# Designing a minibinder for Tfu_2666

The target is the UPF0336 protein Tfu_2666 from *Thermobifida fusca*.

Target sequence: MAINRDYLGRAYELPEPYEVTRVKIREFADAISDPNPLYRDPAHAKEAGYTDVIAPPTFPIILSMEGAGQAIADPELALDFSRVVHGDQRFRYSRPLQAGDVVTCRTTITDIKSLAGNEMLTLESEIATTAGEHVVTSVTMLVVRGDAPSGT

Starting binder: SEFFEALKIYLKALIGELRNILASDEKTVEVDGVEYPAELIGSTPDRKVWEAKIKRKKNYIIIIEFEKFSDGSVEIAAKIRRDNN

Predicted complex (target, then binder):
């Protein structure tokens, strides 16, 4: 099932800005079993030069996967969700996300390629404060598996 | 959903390696409760690359990269490749 390349450059936005909170940061850190006090103790984070606790390095995935979900659900792309797997993941930081940040997330289809019977969809999520300060760009490659001819 | 559960496992493995990326040249990657050694395969002042060979069905390589850029930004990446050897 080939992805229509006319959709290169299509973008999706969160419906409203996202507030990064201490409680969400802690819940994420707990879920990944990371005890680092930078995620948990505001006094420690302030001593290290931040304004508040910071989010773990993979925290932006919460936002960029919402954008990926919008793309997968887009009826014009016609993706078979059951065949989508997560491939490569990158984060390019200007700075860590911090508690108290209020951010937007704009996810753009930046590449569509075919290789070895699979389709590869690259999604680039730009996460910036509502004042326009870039924080992190999340790049997600999704692999859409090809169908087996006789498998069903 | 099973997609989100698989993503959580992948994120835990990635986060563990990213947390240790600057602390030492010896890393591990955990996949489904099994730890695999990550070998430092490239190092320059501004870039480090680790490789972990995942000895399970289909044998995968996870490549962990850290890179500093001249504008002060930092990139952290996990790449999944098949081991065809």
């Amino acid at each position: 099932m080939a992805i229509n390349r006319d959709y290169l450059g299509r973008a999706y936005e969160l419906p409203e800005p996202y507030e990064v909170t201490r409680v969400k940061i802690r819940e994420f850190a707990d879920a990944i079993s990371d005890p680092n006090p930078l995620y948990r103790d505001p006094a420690h984070a302030k001593e290290a030069g931040y304004t508040d606790v910071i989010a773990p390095p993979t925290f932006p995935i919460i936002l960029s996967m919402e954008g990926a979900g919008q793309a997968i659900a887009d009826p014009e792309l016609a993706l078979d969700f059951s065949r989508v797997v997560h491939g490569d993941q990158r984060f390019r930081y200007s700075r860590p996300l911090q508690a108290g940040d209020v951010v937007t997330c704009r996810t753009t289809i930046t590449d569509i390629k075919s290789l070895a019977g699979n389709e590869m969809l690259t999604l680039e999520s730009e996460i910036a404060t509502t004042a326009g300060e870039h924080v992190v760009t999340s790049v997600t490659m999704l692999v859409v598996r090809g169908d087996a001819p006789s498998g069903t | 959903s099973e997609f989100f559960e698989a993503l959580k496992i992948y994120l835990k493995a990635l986060i563990g390696e990213l947390r240790n990326i600057l602390a030492s040249d010896e890393k591990t990657v955990e996949v489904d409760g099994v730890e695999y050694p990550a070998e430092l395969i490239g190092s320059t002042p501004d870039r480090k690359v680790w490789e972990a060979k995942i000895k399970r069905k289909k044998n995968y390589i996870i490549i962990i990269e850290f890179e500093k850029f001249s504008d002060g930004s930092v990139e952290i990446a996990a790449k999944i490749r098949r081991d065809n050897n």

Every structure and every effect on binding described here comes from computation, not from measurement.

## The binder's pairing strand and its surroundings

What does R19E/V74F do, given that binder Arg19 rests against target Asp34 and Val74 pairs its backbone with target Tyr93?

Prediction: binding is about unchanged, and the starting design remains the incumbent, the best so far. In a shifted pose, Glu19 hydrogen-bonds to target Tyr39 and Phe74 leans on target Tyr93. Repulsion from target Asp34 and a lost salt bridge to target Arg90 may offset these gains.

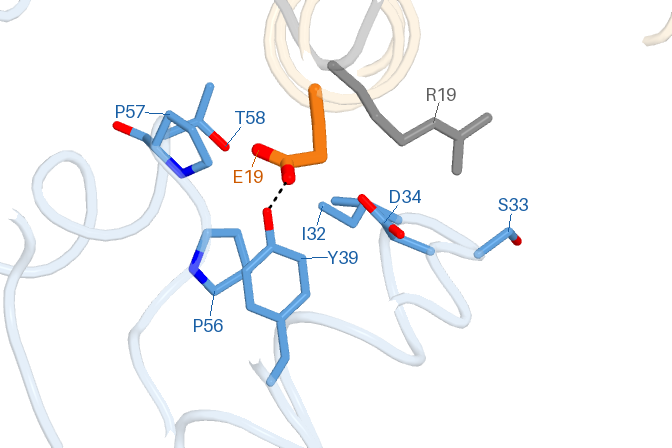
R19E near target Ile32, Asp34 and Tyr39, with the old side chain gray, the new one orange and target residues blue. These views use one predicted model apiece and draw its polar contacts as dashes; some don't hold up in repeat predictions, and the text doesn't count them.

How does F69E/I80S fare, where Phe69 touches target Arg92 and the Ile80 backbone hydrogen-bonds to target Asp88?

Prediction: binding is greatly reduced, with no reliable pose. Making two hydrophobic residues polar may undermine the strands that carry them.

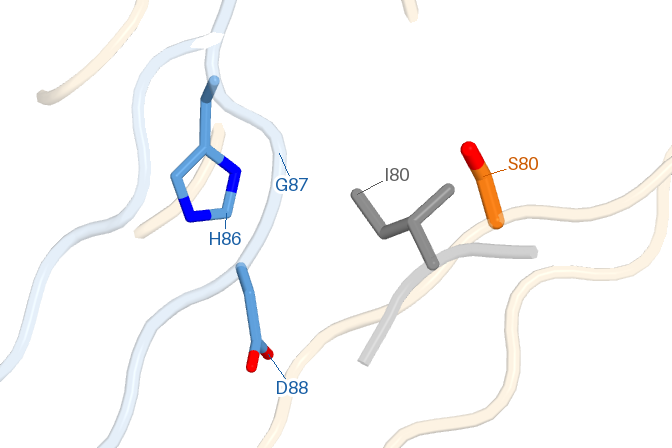
I80S beside target His86, Gly87 and Asp88.

What about K12A/S73G/I76P/N84D? Ser73 hydrogen-bonds to target Arg92, Ile76 touches target Pro57 and pairs with target Phe91, and the others lack steady contacts.

Prediction: a large reduction in binding, without a dependable pose. Proline has no amide hydrogen, so Pro76 probably interrupts strand pairing.

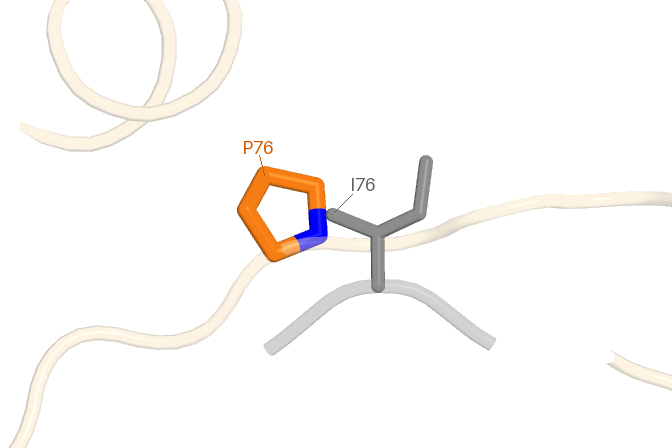
I76P, with the old binder overlaid on the new pose and no target residue near enough to draw.

What follows from S73G/I76L/A78T/K79R? Besides Ser73 and Ile76, this replaces Ala78, paired with target Gln89, and Lys79, which lies against target Asp88.

Prediction: binding is sharply reduced, and the binder's placement is uncertain. Reshaped side chains or a flexible glycine could disturb the strand, but no substitution is isolated.

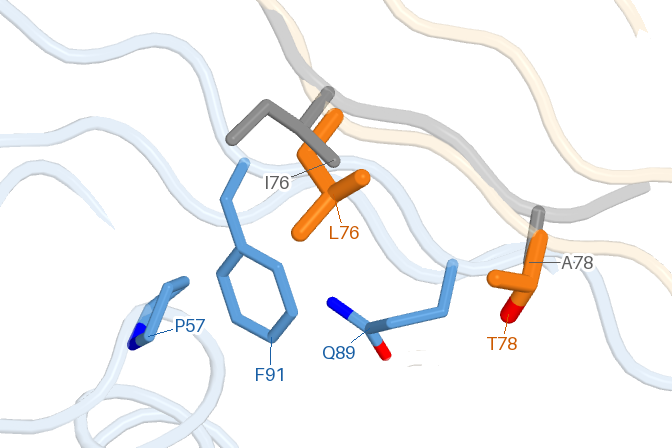
I76L/A78T near target Pro57, Gln89 and Phe91.

## The helix, its loop and the strand alongside

What happens with L7H/L14M/V74L/I76P? Helix residues Leu7 and Leu14 touch target His86 and Thr58 respectively, while Val74 and Ile76 pair with the target's strand.

Prediction: greatly reduced binding, and no convincing pose. Pro76 is again a suspect, though the helix changes may contribute.

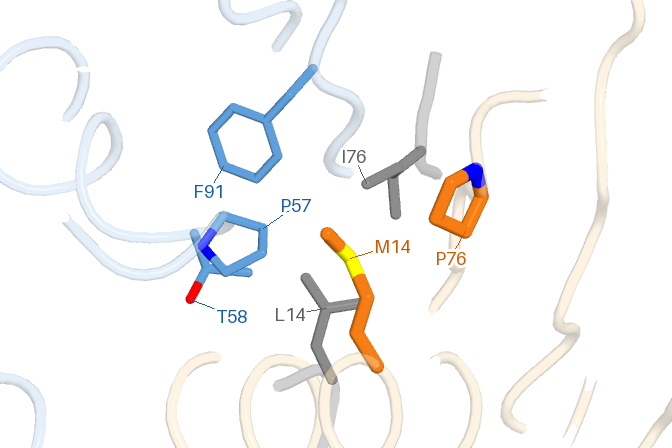
L14M/I76P with target Pro57, Thr58 and Phe91.

How does Y10Q/I15R/G16V/V74I compare? Tyr10 touches target His86, Ile15 touches target Ile32, Gly16 has no steady partner, and Val74 pairs with target Tyr93.

Prediction: binding is greatly improved, and this variant becomes the incumbent. Gln10 hydrogen-bonds to target His86 and Gly87, Arg15 to the target backbone at Ile32 and Ser33, and the Val16 backbone to target Tyr39. Ile74 keeps the pairing. The pose shifts, bringing binder Phe3 against target Val84, His86 and Leu142, so the gain may reflect a better-seated helix and loop.

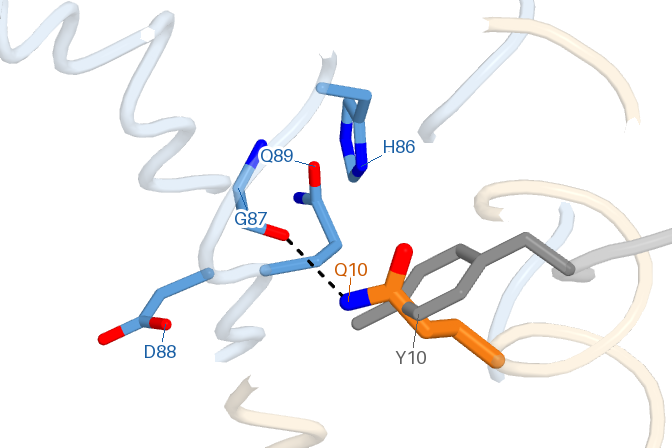
Y10Q beside target His86 and Gly87.

Where does L14M/E17A/I76P lead? Leu14 meets target Thr58, Glu17 contacts target Asn36 and Leu38, and Ile76 sits against target Pro57 and Phe91.

Prediction: binding is heavily reduced, leaving no trustworthy pose. The new helix contacts apparently cannot rescue a variant carrying Pro76.

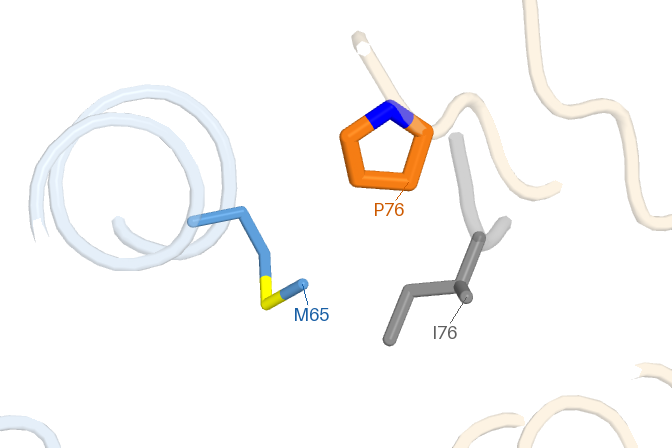
I76P with target Met65, the old binder overlaid on the new pose.

What does L14Q/L18W do, with Leu14 on target Thr58 and Leu18 among target Pro57, Tyr93 and Pro96?

Prediction: binding is greatly reduced. Gln14 adds target Phe91 and Trp18 reaches target Ile54 and Ala55, but binder Phe3 and Leu7 lose hydrophobic contacts. The bulky tryptophan may displace the helix.

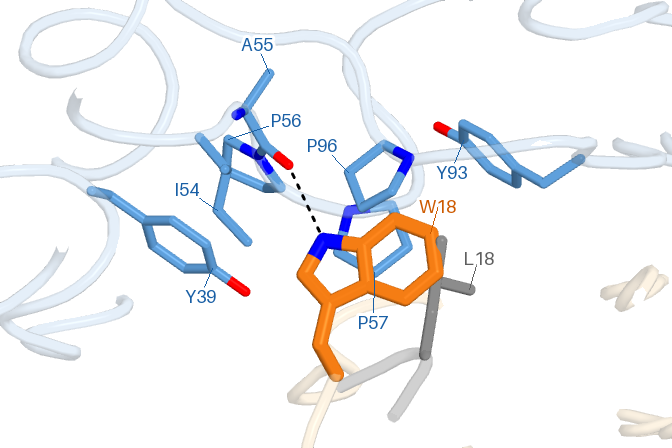
L18W among target Ile54, Ala55, Pro57, Tyr93 and Pro96.

And Q10L/E17D/E67R? Gln10 hydrogen-bonds to target His86 and Gly87, Glu17 to target Asn36, and Glu67 has no steady contact.

Prediction: essentially unchanged binding, so the incumbent stays. Leu10 rests on target His86, while Asp17 only grazes the target. Gln10's hydrogen bonds therefore look replaceable.

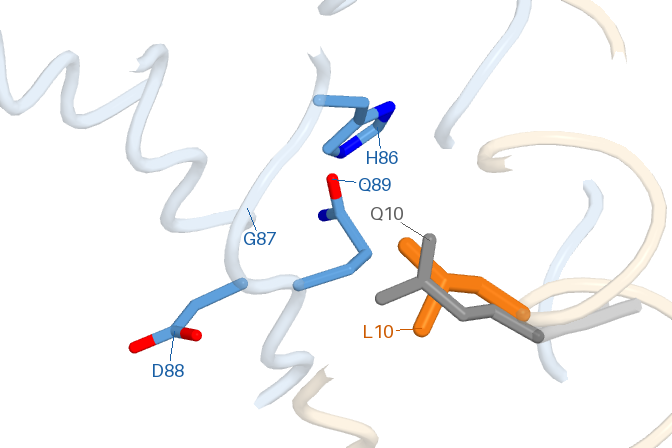
Q10L beside target His86 and Gly87.

What comes of R19E/S70P/I76P/K79R? Arg19 brushes target Leu38, Ala48 and Tyr50, Ser70 lacks a steady partner, Ile76 pairs with target Phe91, and Lys79 touches target Asp88.

Prediction: binding is steeply reduced. As with every variant containing Pro76, no reliable pose emerges, consistent with broken pairing.

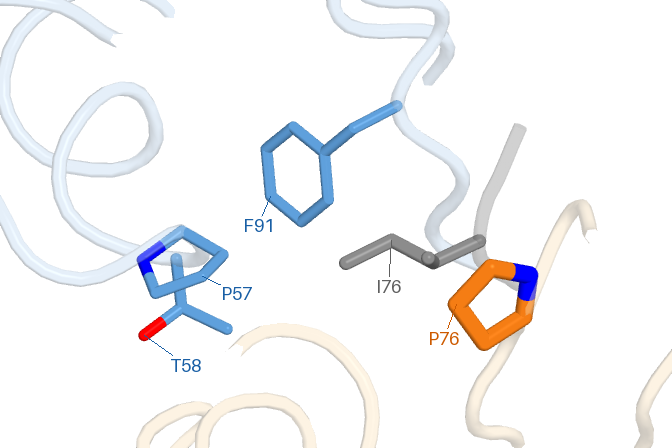
I76P near target Pro57, Thr58 and Phe91.

## Side chains along the pairing strand

How does K8W/R19M/E75Q/R81T fare? Lys8 and Arg19 only skim the target, while Glu75 and Arg81 form salt bridges with target Arg90 and Asp88 respectively.

Prediction: binding is reduced. Trp8 settles against target Ala31 and Ile32, but both salt bridges vanish. Their combined loss is a plausible cause.

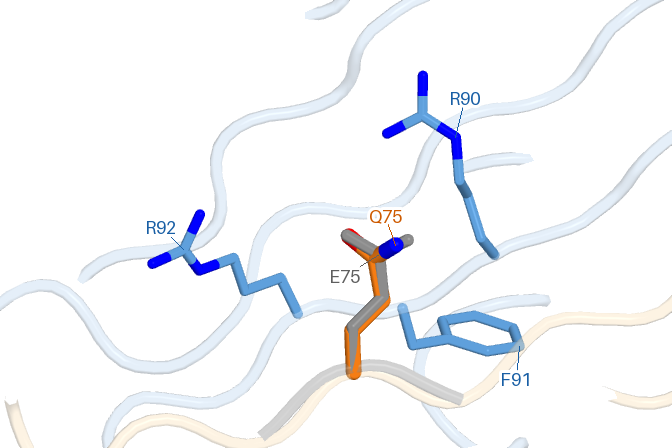
E75Q beside target Arg90 and Arg92.

What about A78S/K79R, at the alanine paired with target Gln89 and the lysine touching target Asp88?

Prediction: binding is about unchanged, and the incumbent holds. Both contacts persist, suggesting that a small serine and another long, positive side chain fit.

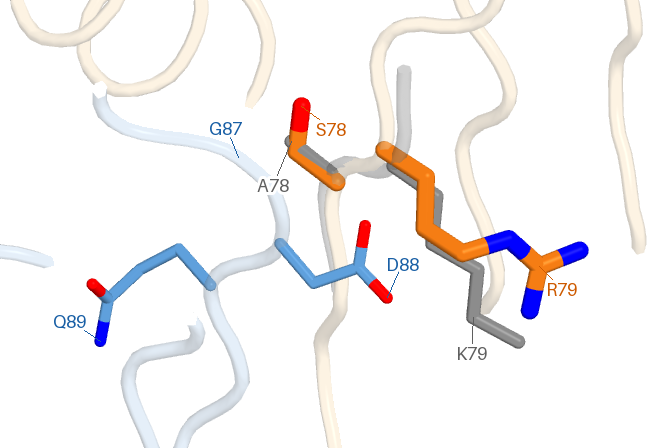
A78S/K79R along target Gly87, Asp88 and Gln89.

What is the effect of K12A/D46N/I74F/A78I? Lys12 touches target Ile32, Asp46 has no steady contact, and Ile74 and Ala78 pair with target Tyr93 and Gln89.

Prediction: a large reduction in binding. The pairing survives, but binder Leu11 and Leu14 lose their packing against target Thr58. Branched Ile78 may crowd the helix, which would also fit the earlier Thr78 result, though neither is tested alone.

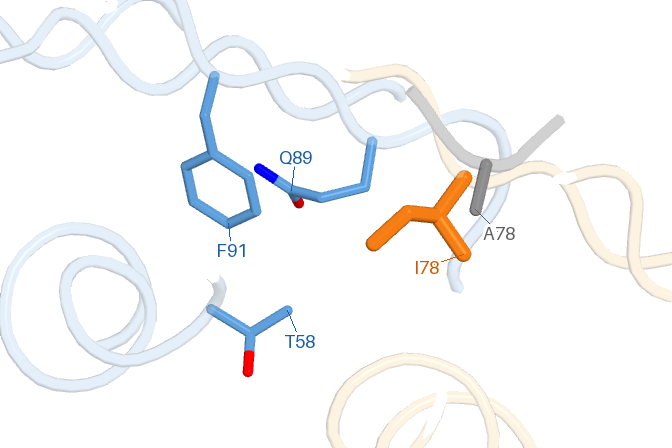
A78I near target Thr58, Gln89 and Phe91.

How does E17D/S73T compare, when Glu17 hydrogen-bonds to target Asn36 and Ser73 to target Arg92?

Prediction: binding is slightly improved, and both substitutions carry forward. Thr73 lies against target Tyr93, Asp17 makes little contact, and binder Arg19 hydrogen-bonds to target Tyr50. Other contacts disappear, leaving this small gain without a clear explanation.

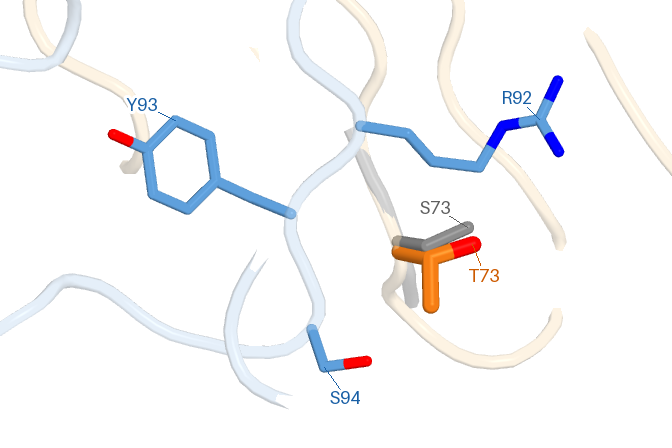
S73T beside target Arg92, Tyr93 and Ser94.

## The helix against the target's strand

What does F4G/A6M/E39K change? Ala6 grazes target His86, while Phe4 and Glu39 have no steady target contact.

Prediction: binding is improved, making this variant the incumbent. Met6 reaches target Val85 and His86, and binder Asp71 gains a salt bridge to target Arg92 as Arg81 loses its own. Met6's longer side chain is the likeliest contributor, since Gly4 and Lys39 remain without steady partners.

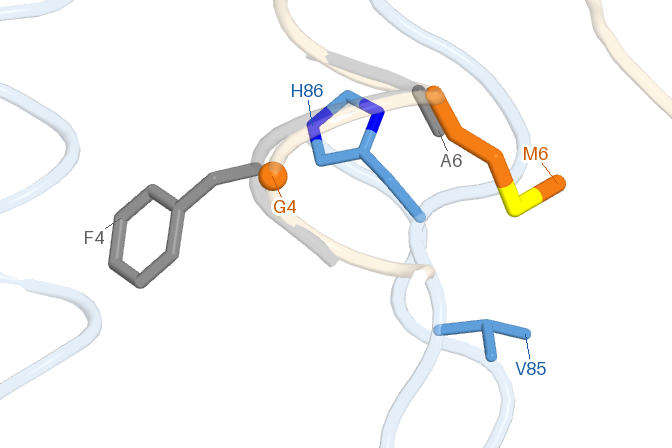
A6M/F4G with target Val85 and His86.

What about L14Q/A77E/K79S? Leu14 touches target Thr58 and Phe91, Ala77 touches target Arg90, and Lys79 now only brushes target Gly87 and Asp88.

Prediction: binding is effectively unchanged, so none is kept. Gln14 hydrogen-bonds to the backbone of target Gln89, Ser79 to target Asp88, and Glu77 forms a salt bridge with target Arg90. Burying polar groups and placing Glu77 near target Asp88 may cancel the benefit.

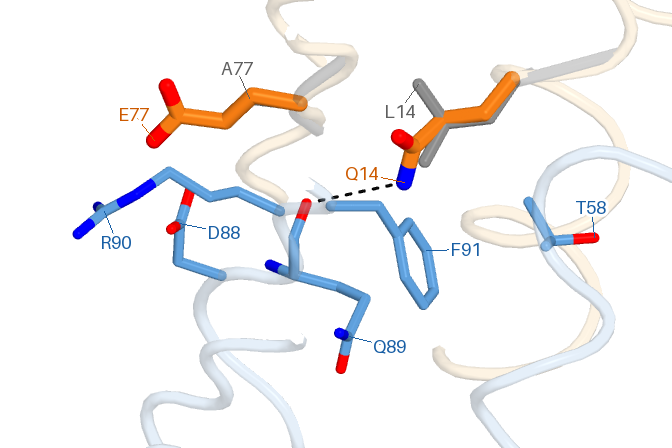
L14Q/A77E among target Thr58, Asp88, Gln89, Arg90 and Phe91.

What happens with F3M/K12Y/L18W? Phe3 nestles among target Met65, Phe81, Val84, Val85, His86 and Leu142. Lys12 contacts target Ile32 and Ser33, and Leu18 meets target Pro57, Tyr93 and Pro96.

Prediction: reduced binding. Met3 retains only target Met65 and His86, Tyr12 hardly makes contact, and binder Met6 loses its packing, though Trp18 finds new neighbours. A loosened helix is a plausible cause.

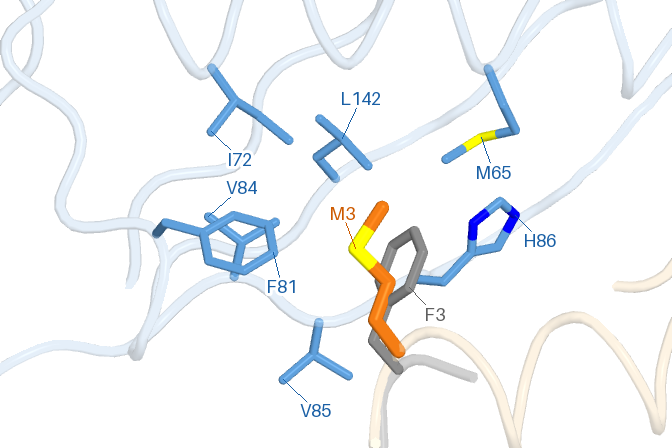
F3M among target Met65, Phe81, Val84, His86 and Leu142.

## The whole interface

The best design carries F4G/A6M/Y10Q/I15R/G16V/E17D/E39K/S73T/V74I. Its predicted binding is greatly improved over the start, and its interface is modelled with confidence.

Final binder: SEFGEMLKIQLKALRVDLRNILASDEKTVEVDGVEYPAKLIGSTPDRKVWEAKIKRKKNYIIIIEFEKFSDGTIEIAAKIRRDNN

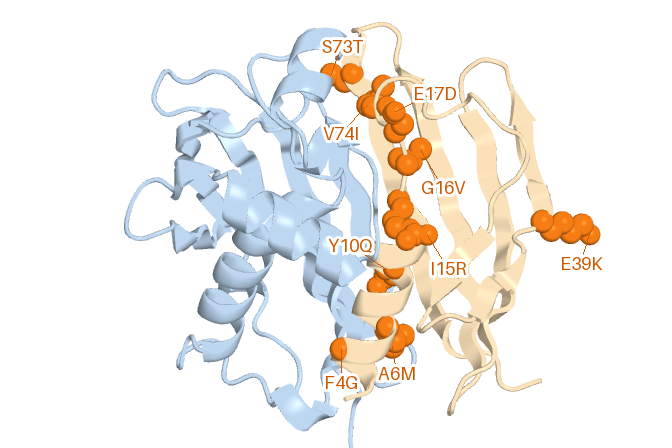
The final complex, with the target pale blue, the binder pale orange and substituted side chains as orange spheres.

The predictions favor an unbroken binder strand whose positions 74, 76, 78 and 80 pair with target Tyr93, Phe91, Gln89 and Gly87. They favor keeping Ile76, a small residue at 78, and acidic Glu75 and Asp71 facing target Arg90 and Arg92.

On the helix, they favor aromatic Phe3 in the hydrophobic patch around target Val84, a long nonpolar side chain at 6, and leucines at 7 and 11 against target Ile61. Positions 10 and 14 appear to accept glutamine or leucine. In the loop, they favor Arg15 donating hydrogen bonds to the target backbone, and moderately sized Leu18.

The substitutions to avoid are proline at 76, branched side chains at 78, tryptophan at 18, and neutralizing 75 and 81 together. Each warning is an inference, since all were tried alongside other changes.